The target was a toxin from Nitrosomonas, possibly a single domain of it.

Target sequence: MRCKVSKEARGDIREIGHYTQRKWGKDQRRNYLNDLNKKFGLLAENPLLGRRCDSIREGYFRFEYVSHVIFYKQEKDFIVISRVIHQSRDVKALLGETGKA

Starting binder: QSLREKYEEAARIYVRLGNEYVENGDFEKPEYRRNFLAGFIDLIKKKPLPKELRKELRAKIKSPEIRAAFDAVVAKQQ

Backbone model:
């Protein structure tokens, strides 16, 4: 199964990269982002790794990865990585029914 | 291939990831361990694993904390 990354998730990943670099340097940023990307591939191969979180947003799945949560939707032939949000953030406020697309 | 096989594969992946996180020191932060367990427990609660797979996975779990959580779920599924 293939994997697509939404515009919003690309922004999330850029923000993670900046934060990671400031805190731990360029090498750790690269390692963290590479491992994150490997998890996207893993989710594409087995979308059942994530759990449903319809209470946050209908049709979404979530998969916890270290300090971040990967949110995705499953389509017929691919998954869409919708957001990658730090676990400390208010996920419901960012993704909930009142949030705008 | 089948939905059952997909669930069983997901369980094997979770055990492998948990062991990697232990080896990397990631579980020194309790919130990372709790987040991992939330996903793992949710998966194995939905579909009871076959006895042979439960024995295999239990033997592979390196973390006593993860193994205890696994055992607690399996015990409720008897």
């Amino acid at each position: 199964m293939r994997c697509k990354v939404s515009k919003e998730a690309r922004g999330d990943i850029r923000e993670i990269g900046h934060y990671t670099q400031r805190k731990w340097g360029k090498d750790q940023r690269r390692n963290y982002l590479n491992d994150l990307n490997k998890k996207f591939g893993l989710l594409a191969e087995n979308p059942l790794l994530g759990r449903r979180c319809d209470s946050i947003r209908e049709g979404y799945f979530r998969f916890e990865y270290v300090s971040h949560v990967i949110f995705y939707k499953q389509e017929k032939d691919f998954i869409v990585i919708s957001r990658v949000i730090h676990q400390s953030r208010d996920v419901k406020a960012l993704l909930g029914e009142t949030g705008k697309a | 291939q089948s939905l059952r096989e997909k669930y069983e594969e997901a369980a094997r992946i979770y055990v492998r990831l948990g062991n990697e996180y232990v080896e990397n020191g990631d579980f020194e932060k309790p919130e990372y361990r709790r987040n991992f367990l939330a996903g793992f427990i949710d998966l194995i609660k939905k579909k009871p694993l076959p006895k042979e797979l439960r024995k295999e996975l239990r033997a592979k779990i390196k973390s006593p904390e993860i193994r205890a959580a696994f055992d607690a779920v399996v015990a409720k599924q008897q």

Every structure and outcome here reflects how a structure prediction model saw the interface, and none was measured in a laboratory.

The first mutant, N24K+Y32P+L43F, far outperformed the starting binder in silico. In helix 1, Asn24 had lacked a steady partner, whereas lysine formed a salt bridge with target Asp35, despite lying near target Lys39. In helix 2, Leu43 had only grazed target Leu48, while the larger phenylalanine rested on target Leu49. Tyr32 had covered target Val66, Ser67 and Gln87; proline kept only Val66, but binder Asn35 gained hydrogen bonds to the target backbone at Val66 and His68. These gains presumably outweighed some lost helix 1 contacts, though no single swap could be credited. This mutant became the reference, the design on which further swaps were made.

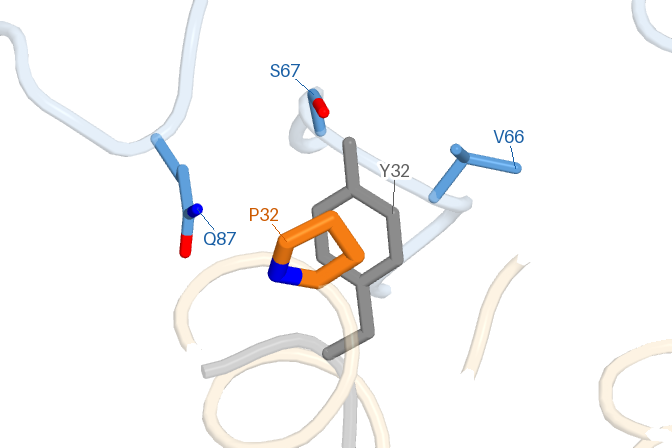
Y32P beside target Val66, Ser67 and Gln87, with the old side chain gray, the new one orange and target residues blue. Here and below, any dashes link polar atoms that lie close in one sampled model; only those that persist from model to model count as bonds in the text.

I13P+E31R+A38D was predicted to diminish binding greatly. Binder Ile13 had nestled against target Leu42, Asn46 and Leu49, the backbone of Glu31 had hydrogen-bonded to target Gln87, and Ala38 had brushed target Arg51. The mutant could not be placed reliably on the target. Proline in the middle of helix 1 was a plausible cause, since it interrupts helical hydrogen bonding, but both charge changes were also suspect.

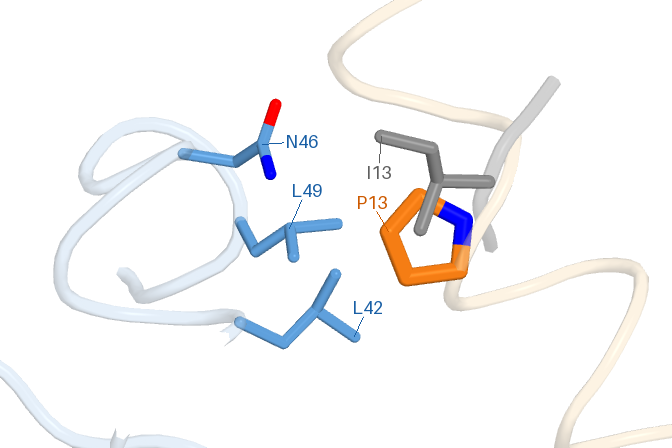
I13P, laid onto the earlier design's pose, with target Leu42, Asn46 and Leu49.

For I13T+Y14F, the predicted effect was negative. The smaller, more polar threonine held on to target Leu49 but no longer reached Leu42 or Asn46. Binder Phe14 lay against target Leu49 and Phe63 just as tyrosine had, so thinner packing at position 13 was the visible loss, although the missing hydroxyl may also have mattered.

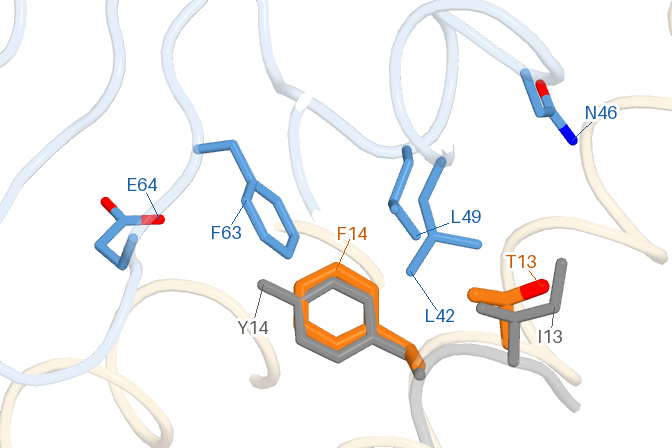
Y14F and I13T among target Leu42, Asn46, Leu49, Phe63 and Glu64.

With L3A+I13V+E31Y, predicted affinity decreased sharply. Trimming binder Leu3 to alanine removed a hydrophobic contact with target Leu48, while Val13 kept all of isoleucine's partners. Tyr31 only skimmed target Gln87, without the earlier hydrogen bond, and binder Asn35 let go of target His68 and Gln87. The damage therefore seemed to come from position 3 or 31.

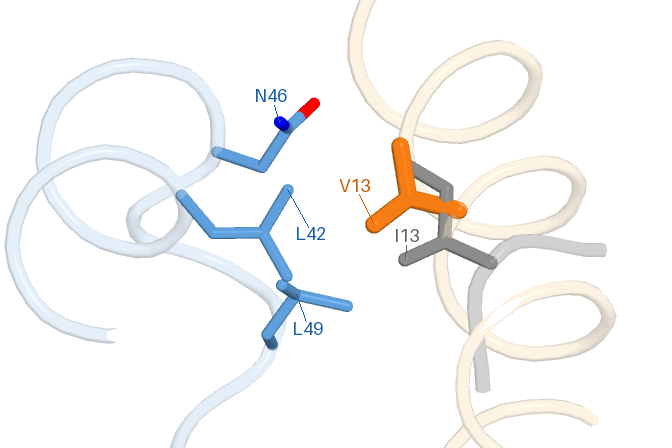
I13V facing target Leu42, Asn46 and Leu49.

E9Q+D42A was predicted to boost binding. In helix 1, Glu9 had made no lasting contact, and glutamine just reached target Asn46. In helix 2, Ala42 still leaned on target Arg51 but gave up aspartate's salt bridge to it. The contacts did not explain the gain; alanine's strong preference for helices may have contributed. Both swaps were carried forward in the new reference.

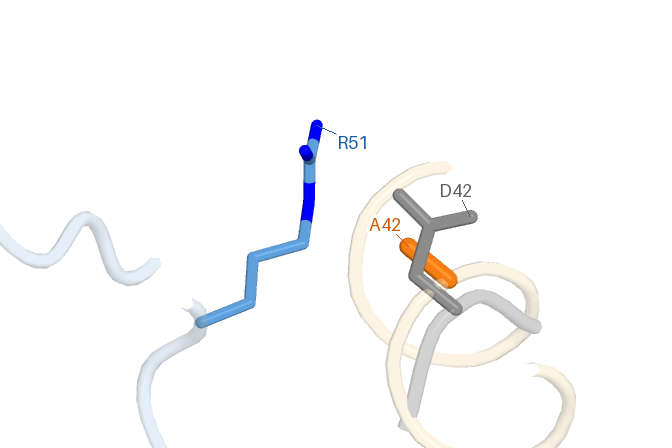
D42A next to target Arg51.

The mutant Q9G+E31H+N35Y badly underperformed that reference in silico. No trustworthy complex emerged, leaving only the old contacts as clues. Binder Asn35 had fitted against target Glu64 and Gln87 while hydrogen-bonding to the backbone of target Val66 and His68. A bulky ring probably could not reproduce this arrangement, though glycine in helix 1 and the loss of Glu31 could also have been responsible.

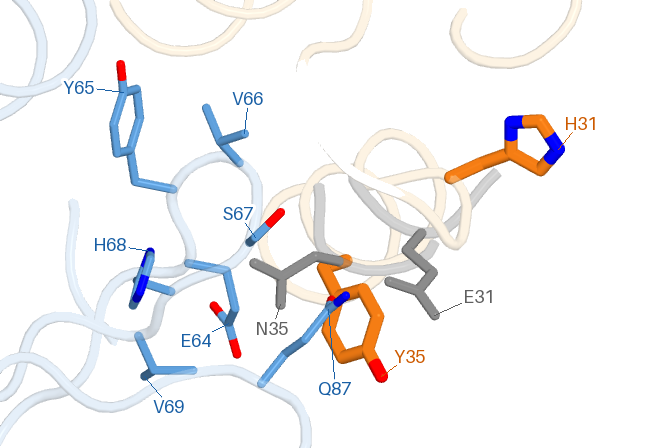
N35Y and E31H with target Glu64 through Val69 and Gln87.

I13Y+L17Y+N35K had a strongly negative predicted effect. In the reference, binder Ile13 and Leu17 both touched target Leu42, and Asn35 supplied its short amide to the target backbone. The mutant's position on the target was uncertain. Two tyrosines may have crowded the hydrophobic patch, and lysine has neither the reach nor the hydrogen-bonding pattern of asparagine.

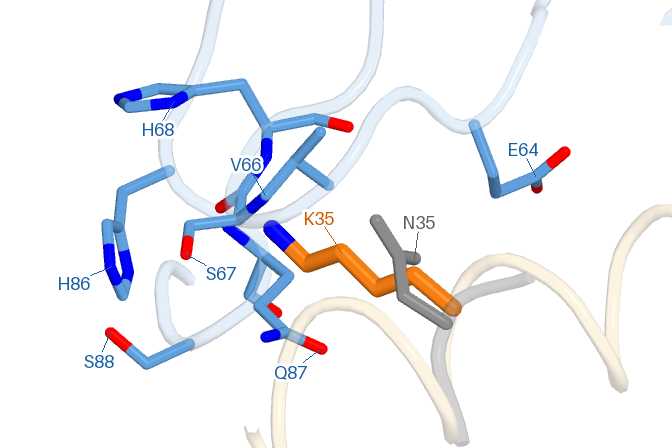
N35K, laid onto the earlier design's pose, with target Glu64, Val66, Ser67, His68, His86, Gln87 and Ser88.

Predicted affinity decreased steeply with Q9G+E31N. Gly9 lost a faint contact with target Asn46, and Asn31 lost the hydrogen bond to target Gln87. Binder Leu3 and Phe43 also came away from target Leu48 and Leu49, respectively. Because the bond at position 31 had come from the main chain, its loss suggested a shift in local shape or seating, plausible for two residues that favor helices less than those they replaced.

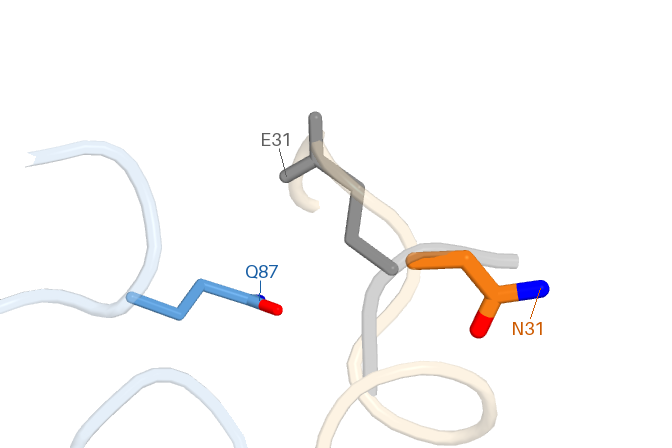
E31N near target Gln87.

K24R+K46F left predicted binding essentially unchanged. Arg24 preserved the salt bridge to target Asp35, suggesting that either positive side chain could serve. In helix 2, Phe46 lost lysine's hydrogen bond to the backbone of target Gly50, and binder Leu3 and Phe43 lost their packing. Why this cost so little was unclear, and the reference was retained.

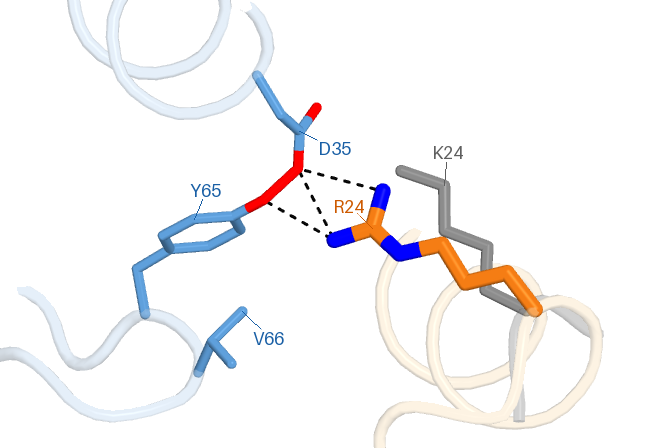
K24R with target Asp35, Tyr65 and Val66.

With D26L+F27L+P32V, predicted affinity increased. In the binder's loop, Asp26 had hardly met target Val66, whereas leucine settled against it. Val32 maintained proline's contact with the same valine, and position 27 had no steady target partner before or after. Replacing a carboxylate with hydrocarbon beside a nonpolar side chain was the likeliest benefit, although it was not tested alone. All three swaps entered the reference.

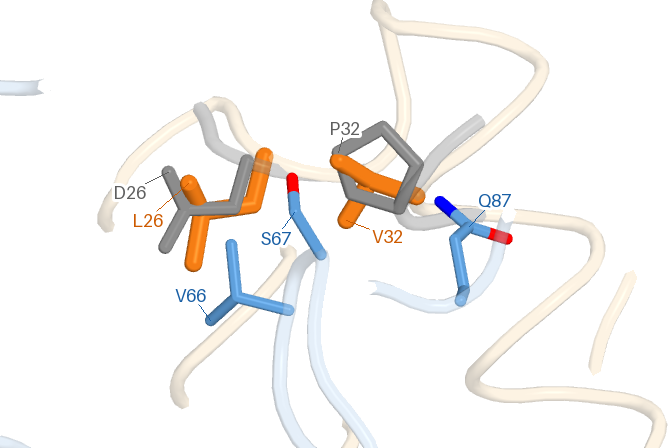
P32V and D26L around target Val66, Ser67 and Gln87.

K6Y+A38Q+F43I was predicted to diminish binding substantially. Tyr6 gained packing against target Leu48, as did Gln38 against target Arg51, but Ile43 only brushed the target's Leu48 and Leu49. Binder Leu3, Ala10 and Lys46 all lost their hold on Leu48. The added contacts apparently could not make up for a disturbed fit around this leucine pair.

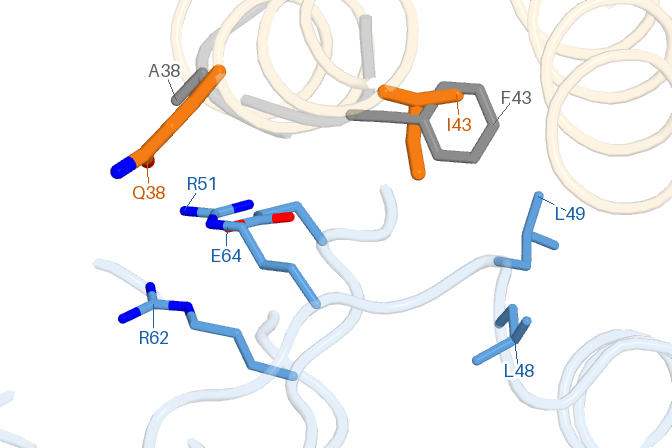
F43I and A38Q with target Leu48, Leu49, Arg51, Arg62 and Glu64.

I13L+Y14N+N35K underperformed by a wide margin in silico. Leu13 retained only target Leu49, and the small, polar Asn14 gave up the ring's packing against target Leu49 and Phe63. Lys35 still met target Gln87 but made neither of asparagine's bonds to the target backbone. A new salt bridge from binder Glu20 to target Lys39 seemed too little to offset losses on both helices.

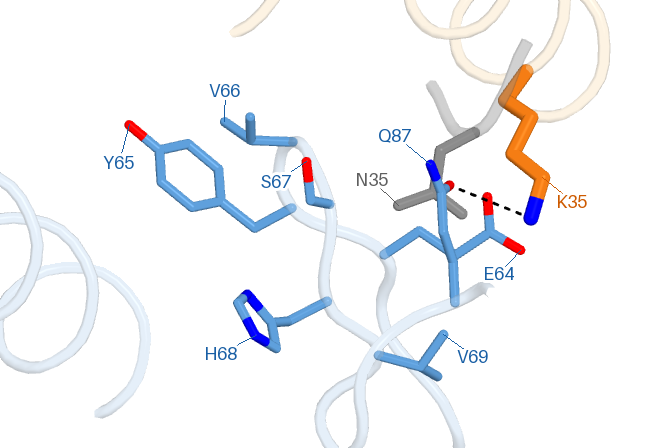
N35K alongside target Glu64 through Val69 and Gln87.

The predicted effect of I13V+V32I was about neutral. Val13 stayed on target Leu42 and Leu49 while losing Asn46, Ile32 stayed on target Val66, and binder Glu20 paired with target Lys39. Both positions appeared to tolerate an exchange between similar branched side chains, which also argued against Val13 as the main problem in L3A+I13V+E31Y. Neither swap was kept.

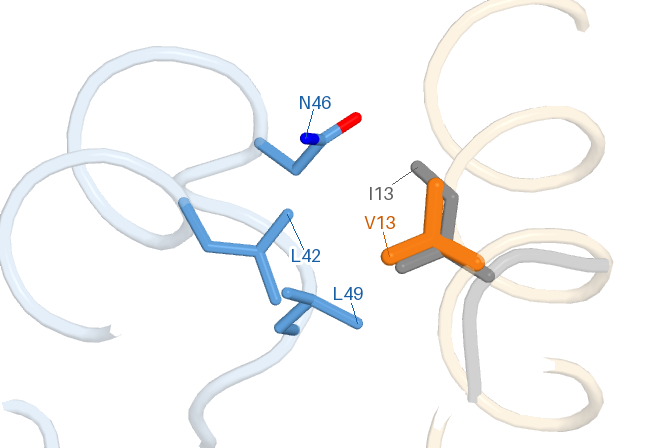
I13V beside target Leu42, Asn46 and Leu49.

L26M+A42G+F43L brought a large decrease in predicted affinity. Met26 still covered target Val66, but Gly42 had no side chain to offer target Arg51, and Leu43 lost the ring's contact with target Leu49. Binder Leu3 and Ala10 also slipped off target Leu48. The two neighboring swaps in helix 2 were the likelier causes, since both removed packing and glycine may have loosened the helix.

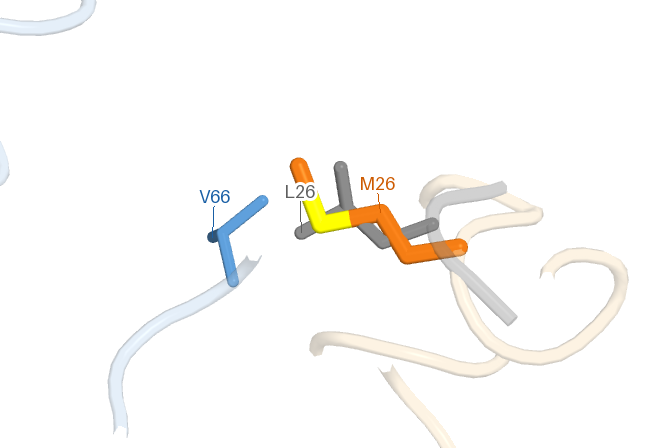
L26M next to target Val66.

For Y21A+N35E, the predicted effect was heavily negative. Tyr21, in helix 1, had lain against target Tyr65 and Val66 and hydrogen-bonded to the latter's backbone; alanine did none of this. Glu35 forfeited asparagine's hydrogen bonds and brought a negative charge close to target Glu64. Either swap could have been costly, as both removed bonds to the same stretch of target backbone.

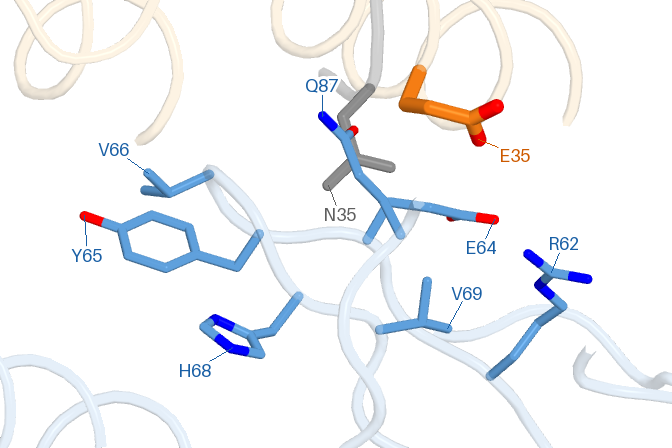
N35E with target Arg62, Glu64, Tyr65, Val66, His68, Val69 and Gln87.

Y7K+Y14F+F43V underperformed the reference in silico. Binder position 7 remained at the fringe of target Leu48, and Phe14 kept tyrosine's partners, target Leu49 and Phe63. Val43 made only glancing contact with the target's leucine pair, while binder Leu3 and Ala10 left Leu48. Valine was probably too short to replace the ring, though the contacts did not show why the penalty was milder than in the mutants carrying Ile43 or Leu43.

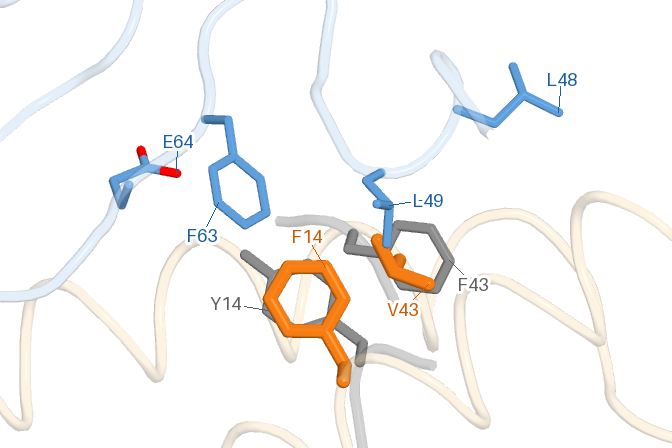
Y14F and F43V with target Leu48, Leu49, Phe63 and Glu64.

K6I+G39K+F43Y was predicted to diminish binding severely. Ile6 gained contact with target Leu48, but binder Lys39, replacing a glycine in helix 2, merely grazed target Glu64 without forming a salt bridge. Tyr43 lost phenylalanine's close fit to target Leu49, and binder Leu3, Ala10 and Glu31 lost contacts too. The added hydroxyl or the new bulk at binder position 39 may have shifted the helices on the target.

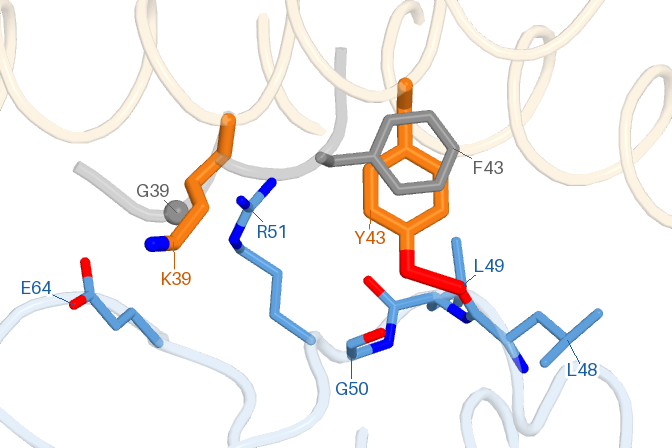
F43Y and G39K facing target Leu48, Leu49, Gly50, Arg51 and Glu64.

Predicted affinity decreased greatly with Y14I+V32L+G39D. The model found no dependable arrangement for the pair. The swaps removed the ring that had covered target Leu49 and Phe63, reshaped a contact with target Val66, and put an acid where glycine had skirted target Arg51 and Glu64. Lost aromatic packing, crowding and charge repulsion were all possible causes.

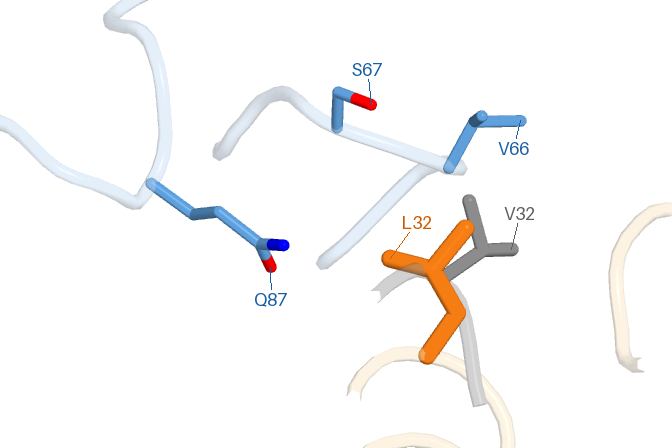
V32L with target Val66, Ser67 and Gln87.

The best design overall was the reference established by D26L+F27L+P32V. It differed from the starting binder by E9Q+N24K+D26L+F27L+Y32V+D42A+L43F, far outperformed it in silico, and had a confidently predicted interface.

Final binder: QSLREKYEQAARIYVRLGNEYVEKGLLEKPEVRRNFLAGFIAFIKKKPLPKELRKELRAKIKSPEIRAAFDAVVAKQQ

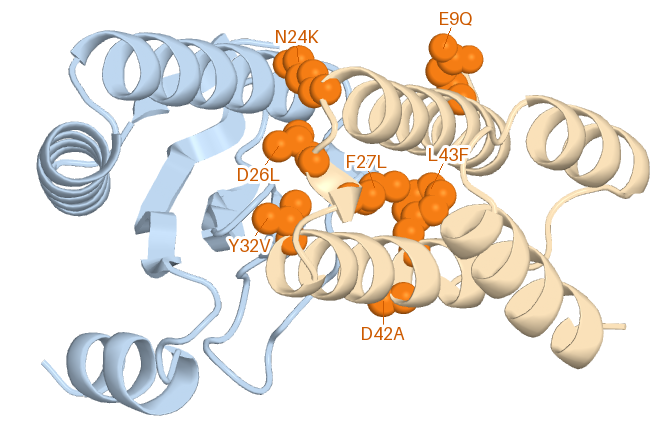
The whole final complex, with the target pale blue, the binder pale orange and side chains that differ from the start as orange spheres.

The predictions favored a binder that covered two nonpolar areas of the target. The first, formed by target Leu42, Leu48, Leu49 and Phe63, was best met by leucines at binder positions 3 and 17, alanine at 10, isoleucine or valine at 13, tyrosine at 14 and phenylalanine at 43. The second, around target Val66, suited binder Tyr21, Leu26 and valine or isoleucine at 32. The favored polar contacts were binder Asn35 with the backbone of target Val66 and His68, the main chain of binder Glu31 with target Gln87, and lysine or arginine at 24 with target Asp35. Beside target Arg51, alanine at 42 sufficed without a salt bridge.

The predictions disfavored mutants that replaced binder Glu31, Asn35 or Phe43, removed the rings at 14 or 21, put proline at 13 or glycine at 9 or 42, or added a charged side chain at 39. Because the swaps always came in groups, these preferences remained inferences, firmest where different mutants pointed the same way.